Biochemist: The surface this antibody Fv covers is a largely helical face of small, acid-soluble spore protein N, from Bacillales, where a few nonpolar side chains lie among glutamines and charged residues.

The target is: MQDKQDKRRTFQEAQQSHQQVTDMYSAIEKTAPNYGTELKHVKQEVNEAFQQIQSALVTASEHQREQLKQFEQDIQAIVNEVNSEDY

The starting binder is: VH: QVQLVQSGAEVKKPGSSVKVSCKASGYTFKRAFISWVRQAPGQGLEYLGIIVPKFGTTNYNEKFKGRVTITADKSTSTAYMELSSLRSEDTAVYYCARDLPLSPLNYNPFDVWGQGTMVTVSS VL: DVVMTQSPLSLPVTLGQPASISCRSSQSLLDSNGNTNLYWFQQRPGQSPRRLIYKVSNRDSGVPDRFSGSGSGTDFTLKISRVEAEDVGVYYCMQFLQYQATFGQGTKLEIK

Here is the predicted structure of the unmutated complex.
């Protein structure tokens, strides 16, 4: 059964996933030999972060919802940049 | 083909509990959500709640909070709804349905429905 | 709670004639992302509900084009341009804001 601590944990996990994706993407070196592998890892973490944000939205307060929408937009900007580089 | 197959009909006494299963196939279970809805005989549809199977997150209709528990088992691709402290007015067909989240801000609720499970509560 | 009100509750229709079902919500169904969270379902006798229309006006795959949805804000309509025998059943509108669904009372469509 979900309780108030589970709701708080769910939001914190989405926040942490957002920060992890942001940090991971900003650390990629485009000239490194492992760039392709690191980019694949970022894409995987983006997918995980979207799912975590979506889960948090199920129980979010109005205030949390606004924050989660911002997190989703931040990650979508990374997706758009990554897809542009794949072209 | 996407399918939701539910457990069979149940007859229960007042005060007991019922647990209905909903087995999913034809898609990646943990990438979608499962909602539960009921329909009393001759009546309309009433929402019970939702689960995010990947993380176990739930949100219940306040009317049923405290009596309804929704769970998921990712290893068997099965969601469960348990309703406790049954009363005669809980007699209904119980449905599971899939919510297909395309993104956090774009989701597609109730696109596939299970066949329903009749739960009869009588003395 | 968002209350969904359908009219009529009973709709006898002659085969081949149009049918129209109204749905009103107690508050706007427009979310902050520009989506209007209004859905239509059909339940044929003895069957599970089936989604017909999502987000006001989008037909699901396999739904005949004689079904159309329209509306905005709080007032919505499902239209059937020419009723066929297979259209018999109960039709529900639904809102799904913030993961809390509520349904209209249902409109029973019958061939007279």

Structural biologist: All the structures and binding effects we discuss are computed predictions, not measurements. Binder residues carry HC or LC, for heavy or light chain, and unprefixed residues are the target's. Numbering is sequential along each chain.

Biochemist: The first variant combines HC V52->L, HC N106->Q and LC Y99->F. In CDR-H2, HC V52 rests on S55 and V58; in CDR-H3, HC N106 grazes Q54; in CDR-L3, LC Y99 covers L57 and V58. What outcome would you anticipate?

Structural biologist: Essentially no change in predicted binding, so the start remains the parent, our best design so far. HC L52 meets Q54 and S55, HC Q106 has no lasting contact, and LC F99 still covers L57 and V58. The tyrosine hydroxyl seems dispensable here.

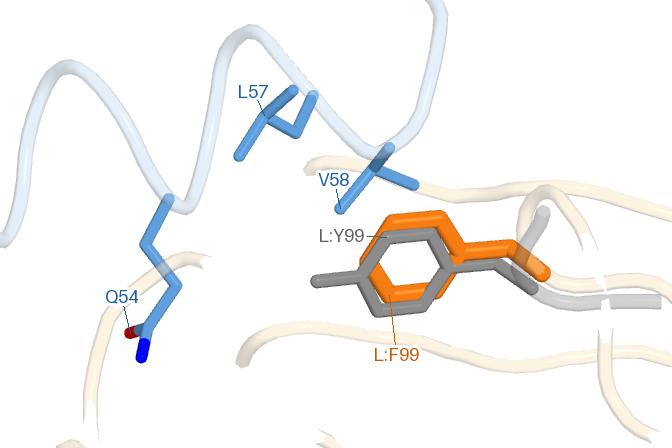
LC Y99->F, with the old side chain gray, the new one orange, and target Q54, L57 and V58 blue. The close-ups each come from a single predicted structure, whose polar contacts are dashed; only those that persist from model to model count as bonds in the text.

Biochemist: In CDR-H2, HC K54 forms a salt bridge with E48 and a hydrogen bond with Q51, while HC T58 brushes Q2, V58 and T59. Do HC K54->V and HC T58->N, with LC Y99->D over L57 and V58, improve binding?

Structural biologist: No, predicted binding stays about the same. HC V54 loses both links and HC N58 stays peripheral, but LC D99 pairs with R65. The pose shifts, moving HC F55 from Q51 and Q52 to T10 and E13. The gains may offset the losses.

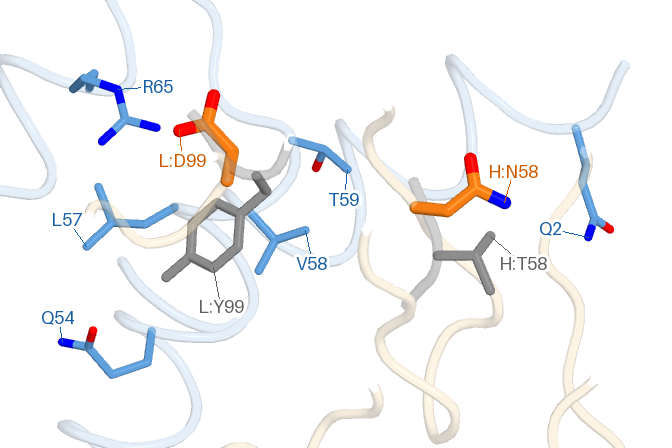
LC Y99->D and HC T58->N, with target L57, V58, T59 and R65.

Biochemist: HC L102, in CDR-H3, only skims Q54. Would HC L102->Q be a step backward?

Structural biologist: No, the prediction is more like standing still. The glutamine finds no stable partner, and the leucine probably has little to lose.

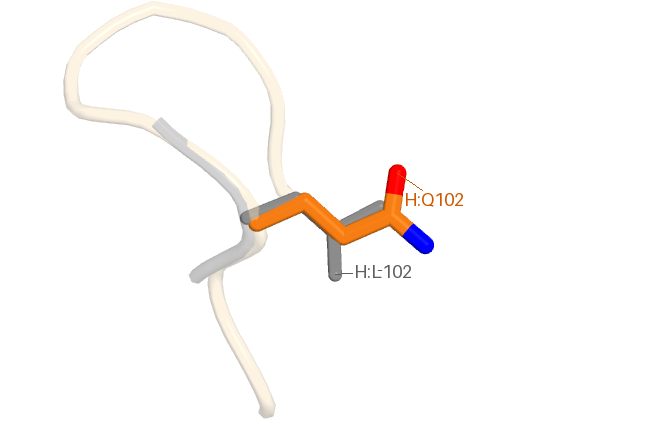
HC L102->Q, with no target residue near enough to draw.

Biochemist: Give a verdict on LC Y99->V alone, replacing the ring on L57 and V58: tighter, looser or the same?

Structural biologist: Looser, as modelled, with no reliable pose. Valine plausibly lacks the ring's reach and cannot compensate with a salt bridge as aspartate might.

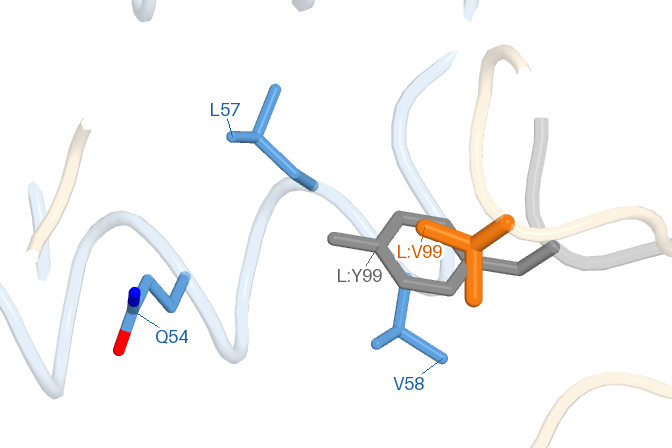
LC Y99->V, with target Q54, L57 and V58.

Biochemist: HC F33, in CDR-H1, lies against Q54 and V58. Is HC F33->N a good or bad idea for binding?

Structural biologist: A good idea: predicted affinity rises, and this becomes the parent. The asparagine hardly reaches Q54, but HC L105 gains contact with L57, LC S32 meets K69, and LC Y99 hydrogen-bonds to Q54. A smaller residue may let other loops settle closer.

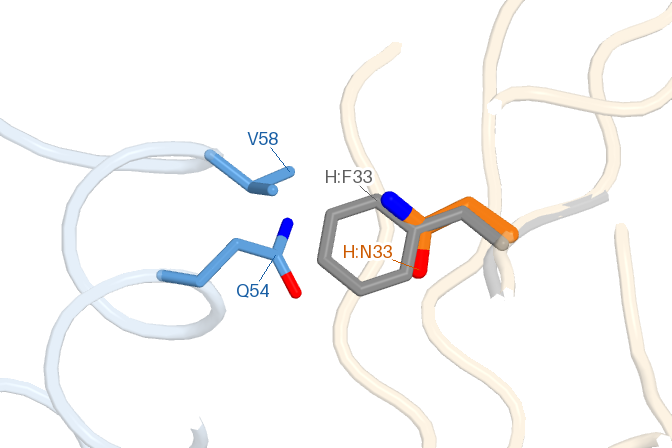
HC F33->N, with target Q54 and V58.

Biochemist: HC P104, in CDR-H3, nestles among F50, I53, Q54 and E72. True or false: HC P104->V binds less tightly than the parent.

Structural biologist: True, it is predicted to bind less tightly. No dependable pose emerges, but proline restricts the backbone and may hold the loop in a shape that suits this parent.

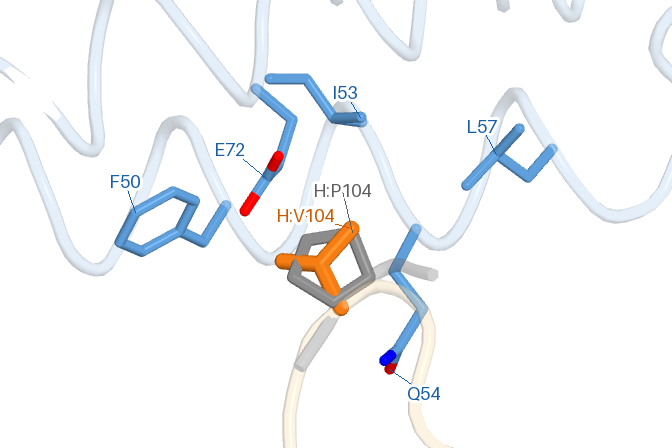
HC P104->V, with target F50, I53, Q54 and E72.

Biochemist: HC F55, in CDR-H2, lies across Q51, Q52 and S55. What would you expect from HC F55->D?

Structural biologist: A large decline in predicted binding, with no clear placement. Aspartate gives up the ring's broad surface and probably brings negative charge uncomfortably near E48.

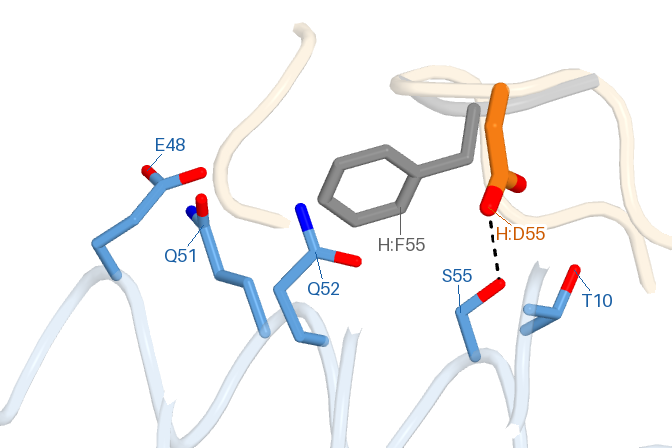
HC F55->D, with target E48, Q51, Q52 and S55.

Biochemist: HC T57, in CDR-H2, hydrogen-bonds to S55 and touches V58; LC Q98, in CDR-L3, leans on R65. Do HC T57->G and LC Q98->D, with HC P104->V beside F50, make binding better?

Structural biologist: No, predicted binding is far worse, and the pose is uncertain. The valine already hurts this parent, and a flexible glycine could add to that, but the three effects cannot be separated.

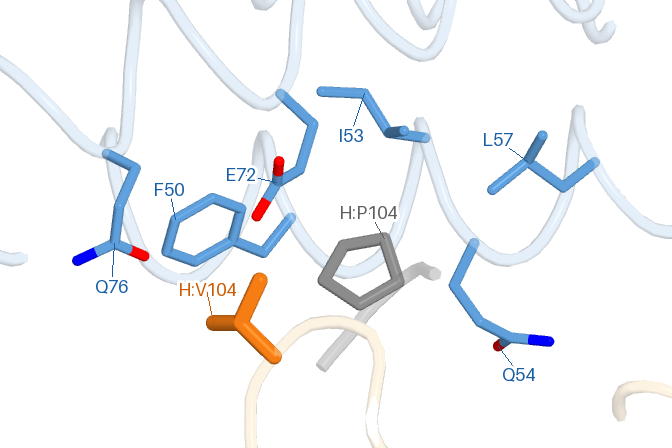
HC P104->V, with the variant laid onto the parent's pose near target F50, I53, Q54 and E72.

Biochemist: HC N33 grazes Q54, HC P104 sits among F50, I53, Q54 and E72, and LC N37, in CDR-L1, has no regular contact. Would HC N33->F, HC P104->V and LC N37->Y together be a step backward?

Structural biologist: No, a large predicted step forward, and all three enter the parent. The pose shifts. The restored HC F33 covers Q54, S55 and V58, HC V104 meets F50 and Q76, and LC Y37 brushes K69 and E72. HC R31 engages E48 and Q51, while HC K54 trades E48 for E13. Valine hurts by itself, so its fit here probably depends on the new pose; no single edit gets the credit.

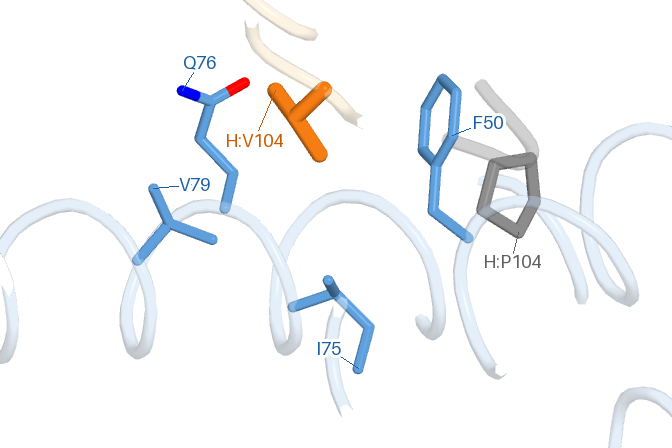
HC P104->V, with the old binder laid onto the new pose near target F50, I75, Q76 and V79.

Biochemist: HC T57 now rests on D6 and K7. Your verdict on HC T57->G: tighter, looser or the same?

Structural biologist: The same, by prediction, so threonine stays. Glycine just skims T59, HC K54 loses its bridge to E13, and HC F55 leaves R9. Those contacts apparently contribute little.

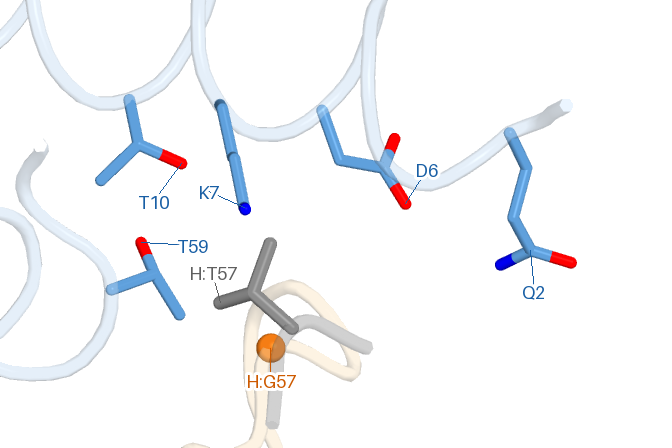
HC T57->G, with target D6, K7 and T59.

Biochemist: HC R31, in CDR-H1, pairs with E48 and hydrogen-bonds to Q51. HC N59, in CDR-H2, hydrogen-bonds to the V58 backbone. LC Y99 bonds to Q54 and covers L57 and V58. HC R31->F, HC N59->D and LC Y99->S: good idea or bad?

Structural biologist: Bad idea; predicted binding drops sharply, leaving no trustworthy pose. Phenylalanine cannot form a salt bridge, aspartate lacks asparagine's hydrogen-bond donor, and serine offers little nonpolar surface. Any of these could contribute.

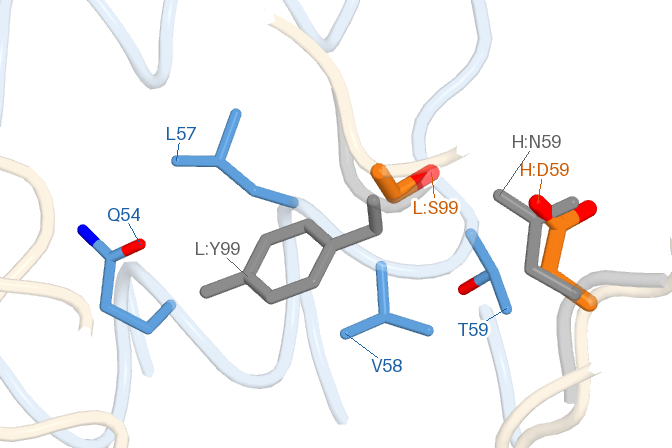
LC Y99->S and HC N59->D, with the variant laid onto the parent's pose near target Q54, L57 and V58.

Biochemist: LC Q98 still leans on R65. True or false: LC Q98->D alone weakens binding.

Structural biologist: False; it is predicted to bind more tightly, and becomes the parent. Aspartate keeps that contact and forms salt bridges with both R65 and K69, which likely explains the gain. A close approach between the like charges of LC D31 and E72 also disappears.

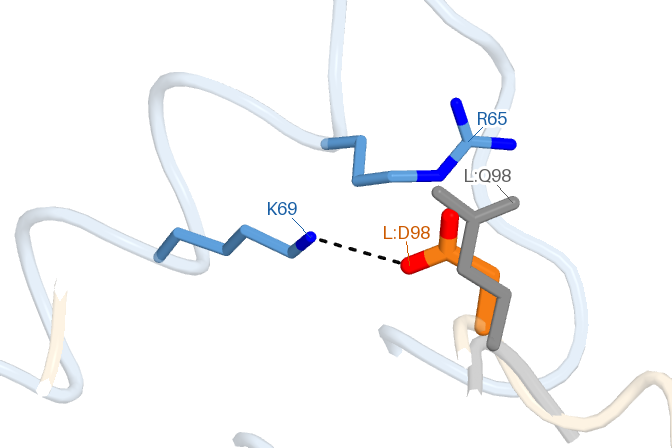
LC Q98->D, with target R65 and K69.

Biochemist: HC V104 touches F50, Q76 and V79. What do you anticipate from HC V104->I?

Structural biologist: Essentially no change in computed binding, so valine stays. Isoleucine keeps the same partners, although LC D31 nears E72 again. Both side chains branch next to the backbone, which may make them interchangeable here.

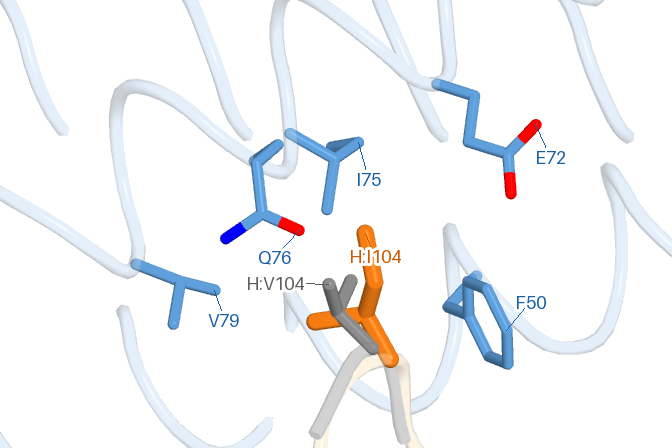
HC V104->I, with target F50, Q76 and V79.

Biochemist: HC R31 pairs with E48, HC I50 in CDR-H2 grazes V58, and HC V104 sits on F50, Q76 and V79. Do HC R31->K, HC I50->V and HC V104->L improve binding?

Structural biologist: No, modelled binding is much worse. HC K31 keeps the bridge and HC V50 still grazes V58. HC L104 exchanges V79 for E72, LC D98 loses K69, and LC D31 approaches E72. Leucine's different branching might disturb the fit, but this variant does not isolate it.

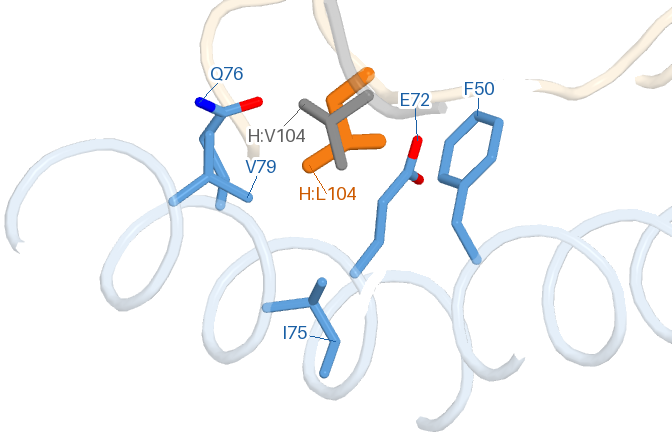
HC V104->L, with target F50, E72, Q76 and V79.

Biochemist: HC P101, in CDR-H3, presses against Q54. Would HC P101->N set the binder back?

Structural biologist: Yes, predicted binding worsens, although the Q54 contact survives and a backbone hydrogen bond to Q51 appears. LC D31 nears E72, but it does so harmlessly with HC V104->I. The contacts do not explain the loss; proline's rigidity may matter.

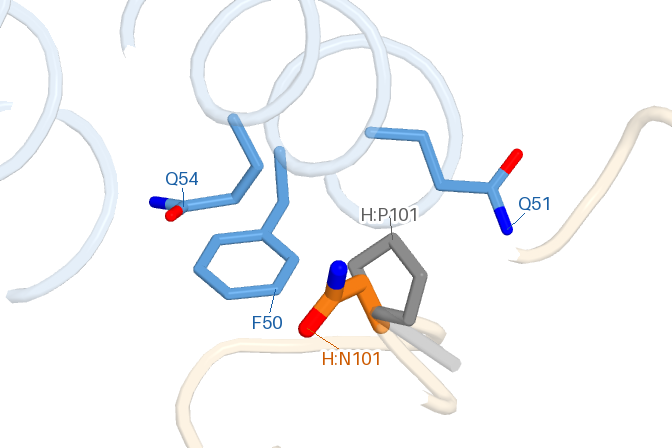
HC P101->N, with target F50, Q51 and Q54.

Biochemist: In CDR-H3, HC V104 meets F50, Q76 and V79, and HC Y107 lies on F50 and Q54. LC Y37 brushes E72. Are HC V104->I, HC Y107->D and LC Y37->N together tighter, looser or the same?

Structural biologist: Far looser, in the prediction. HC I104 adds I75, HC D107 keeps only F50, and LC N37 makes no consistent contact. Isoleucine alone is neutral, so suspicion falls on the lost tyrosines, perhaps especially on putting a charge against nonpolar F50.

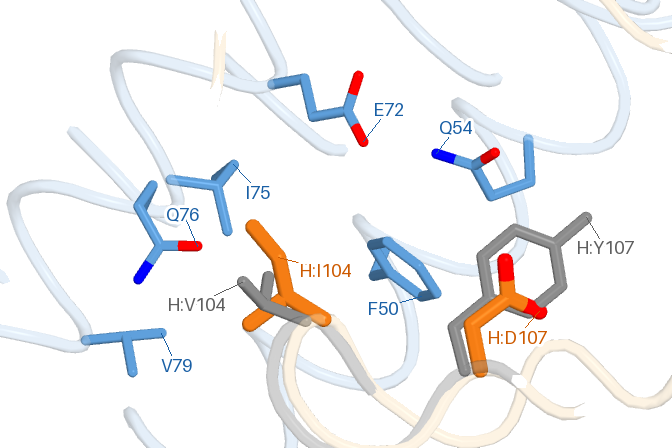
HC V104->I and HC Y107->D, with target F50, Q54, I75, Q76 and V79.

Biochemist: HC I50 only just reaches V58. Is HC I50->Y a good or bad idea?

Structural biologist: A bad one; expected affinity falls steeply, and no convincing pose forms. So faint a contact cannot account for that. The bulky ring may crowd neighbouring binder loops.

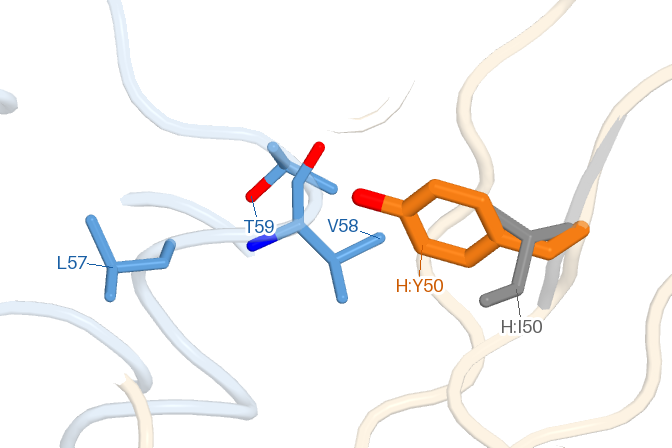
HC I50->Y, with the variant laid onto the parent's pose near target L57, V58 and T59.

Biochemist: Which design comes out best overall?

Structural biologist: The one carrying HC P104->V, LC N37->Y and LC Q98->D, predicted to bind far better than the start and with a confidently modelled interface.

Its sequence is: VH: QVQLVQSGAEVKKPGSSVKVSCKASGYTFKRAFISWVRQAPGQGLEYLGIIVPKFGTTNYNEKFKGRVTITADKSTSTAYMELSSLRSEDTAVYYCARDLPLSVLNYNPFDVWGQGTMVTVSS VL: DVVMTQSPLSLPVTLGQPASISCRSSQSLLDSNGNTYLYWFQQRPGQSPRRLIYKVSNRDSGVPDRFSGSGSGTDFTLKISRVEAEDVGVYYCMQFLDYQATFGQGTKLEIK

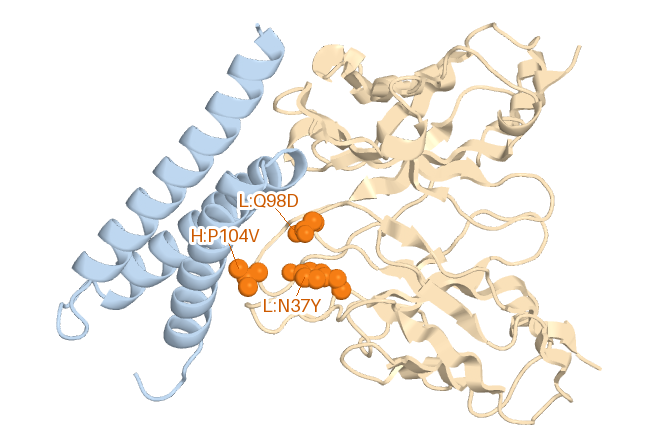
The final complex, with the target pale blue, the binder pale orange, and side chains that differ from the start as orange spheres.

Biochemist: So what does this target want from a binder?

Structural biologist: The predictions favor aromatic cover along the helix from F50 to V58: HC Y107 on F50 and Q54, HC F33 on Q54, S55 and V58, LC Y99 on L57 and V58, and HC F55 reaching from S55 to T10 and E13. In the final pose, with LC Y37 present, they favor valine or isoleucine at HC 104 against F50, Q76 and V79, whereas the earlier pose prefers proline to valine. Complementary charges flank this core, with LC D98 facing R65 and K69, and HC R31 facing E48.

They disfavor aspartate at HC 55, valine at LC 99, tyrosine at HC 50 and asparagine in place of HC P101. Leucine at HC 104 and aspartate at HC 107 are also suspect, though both appear only alongside other edits.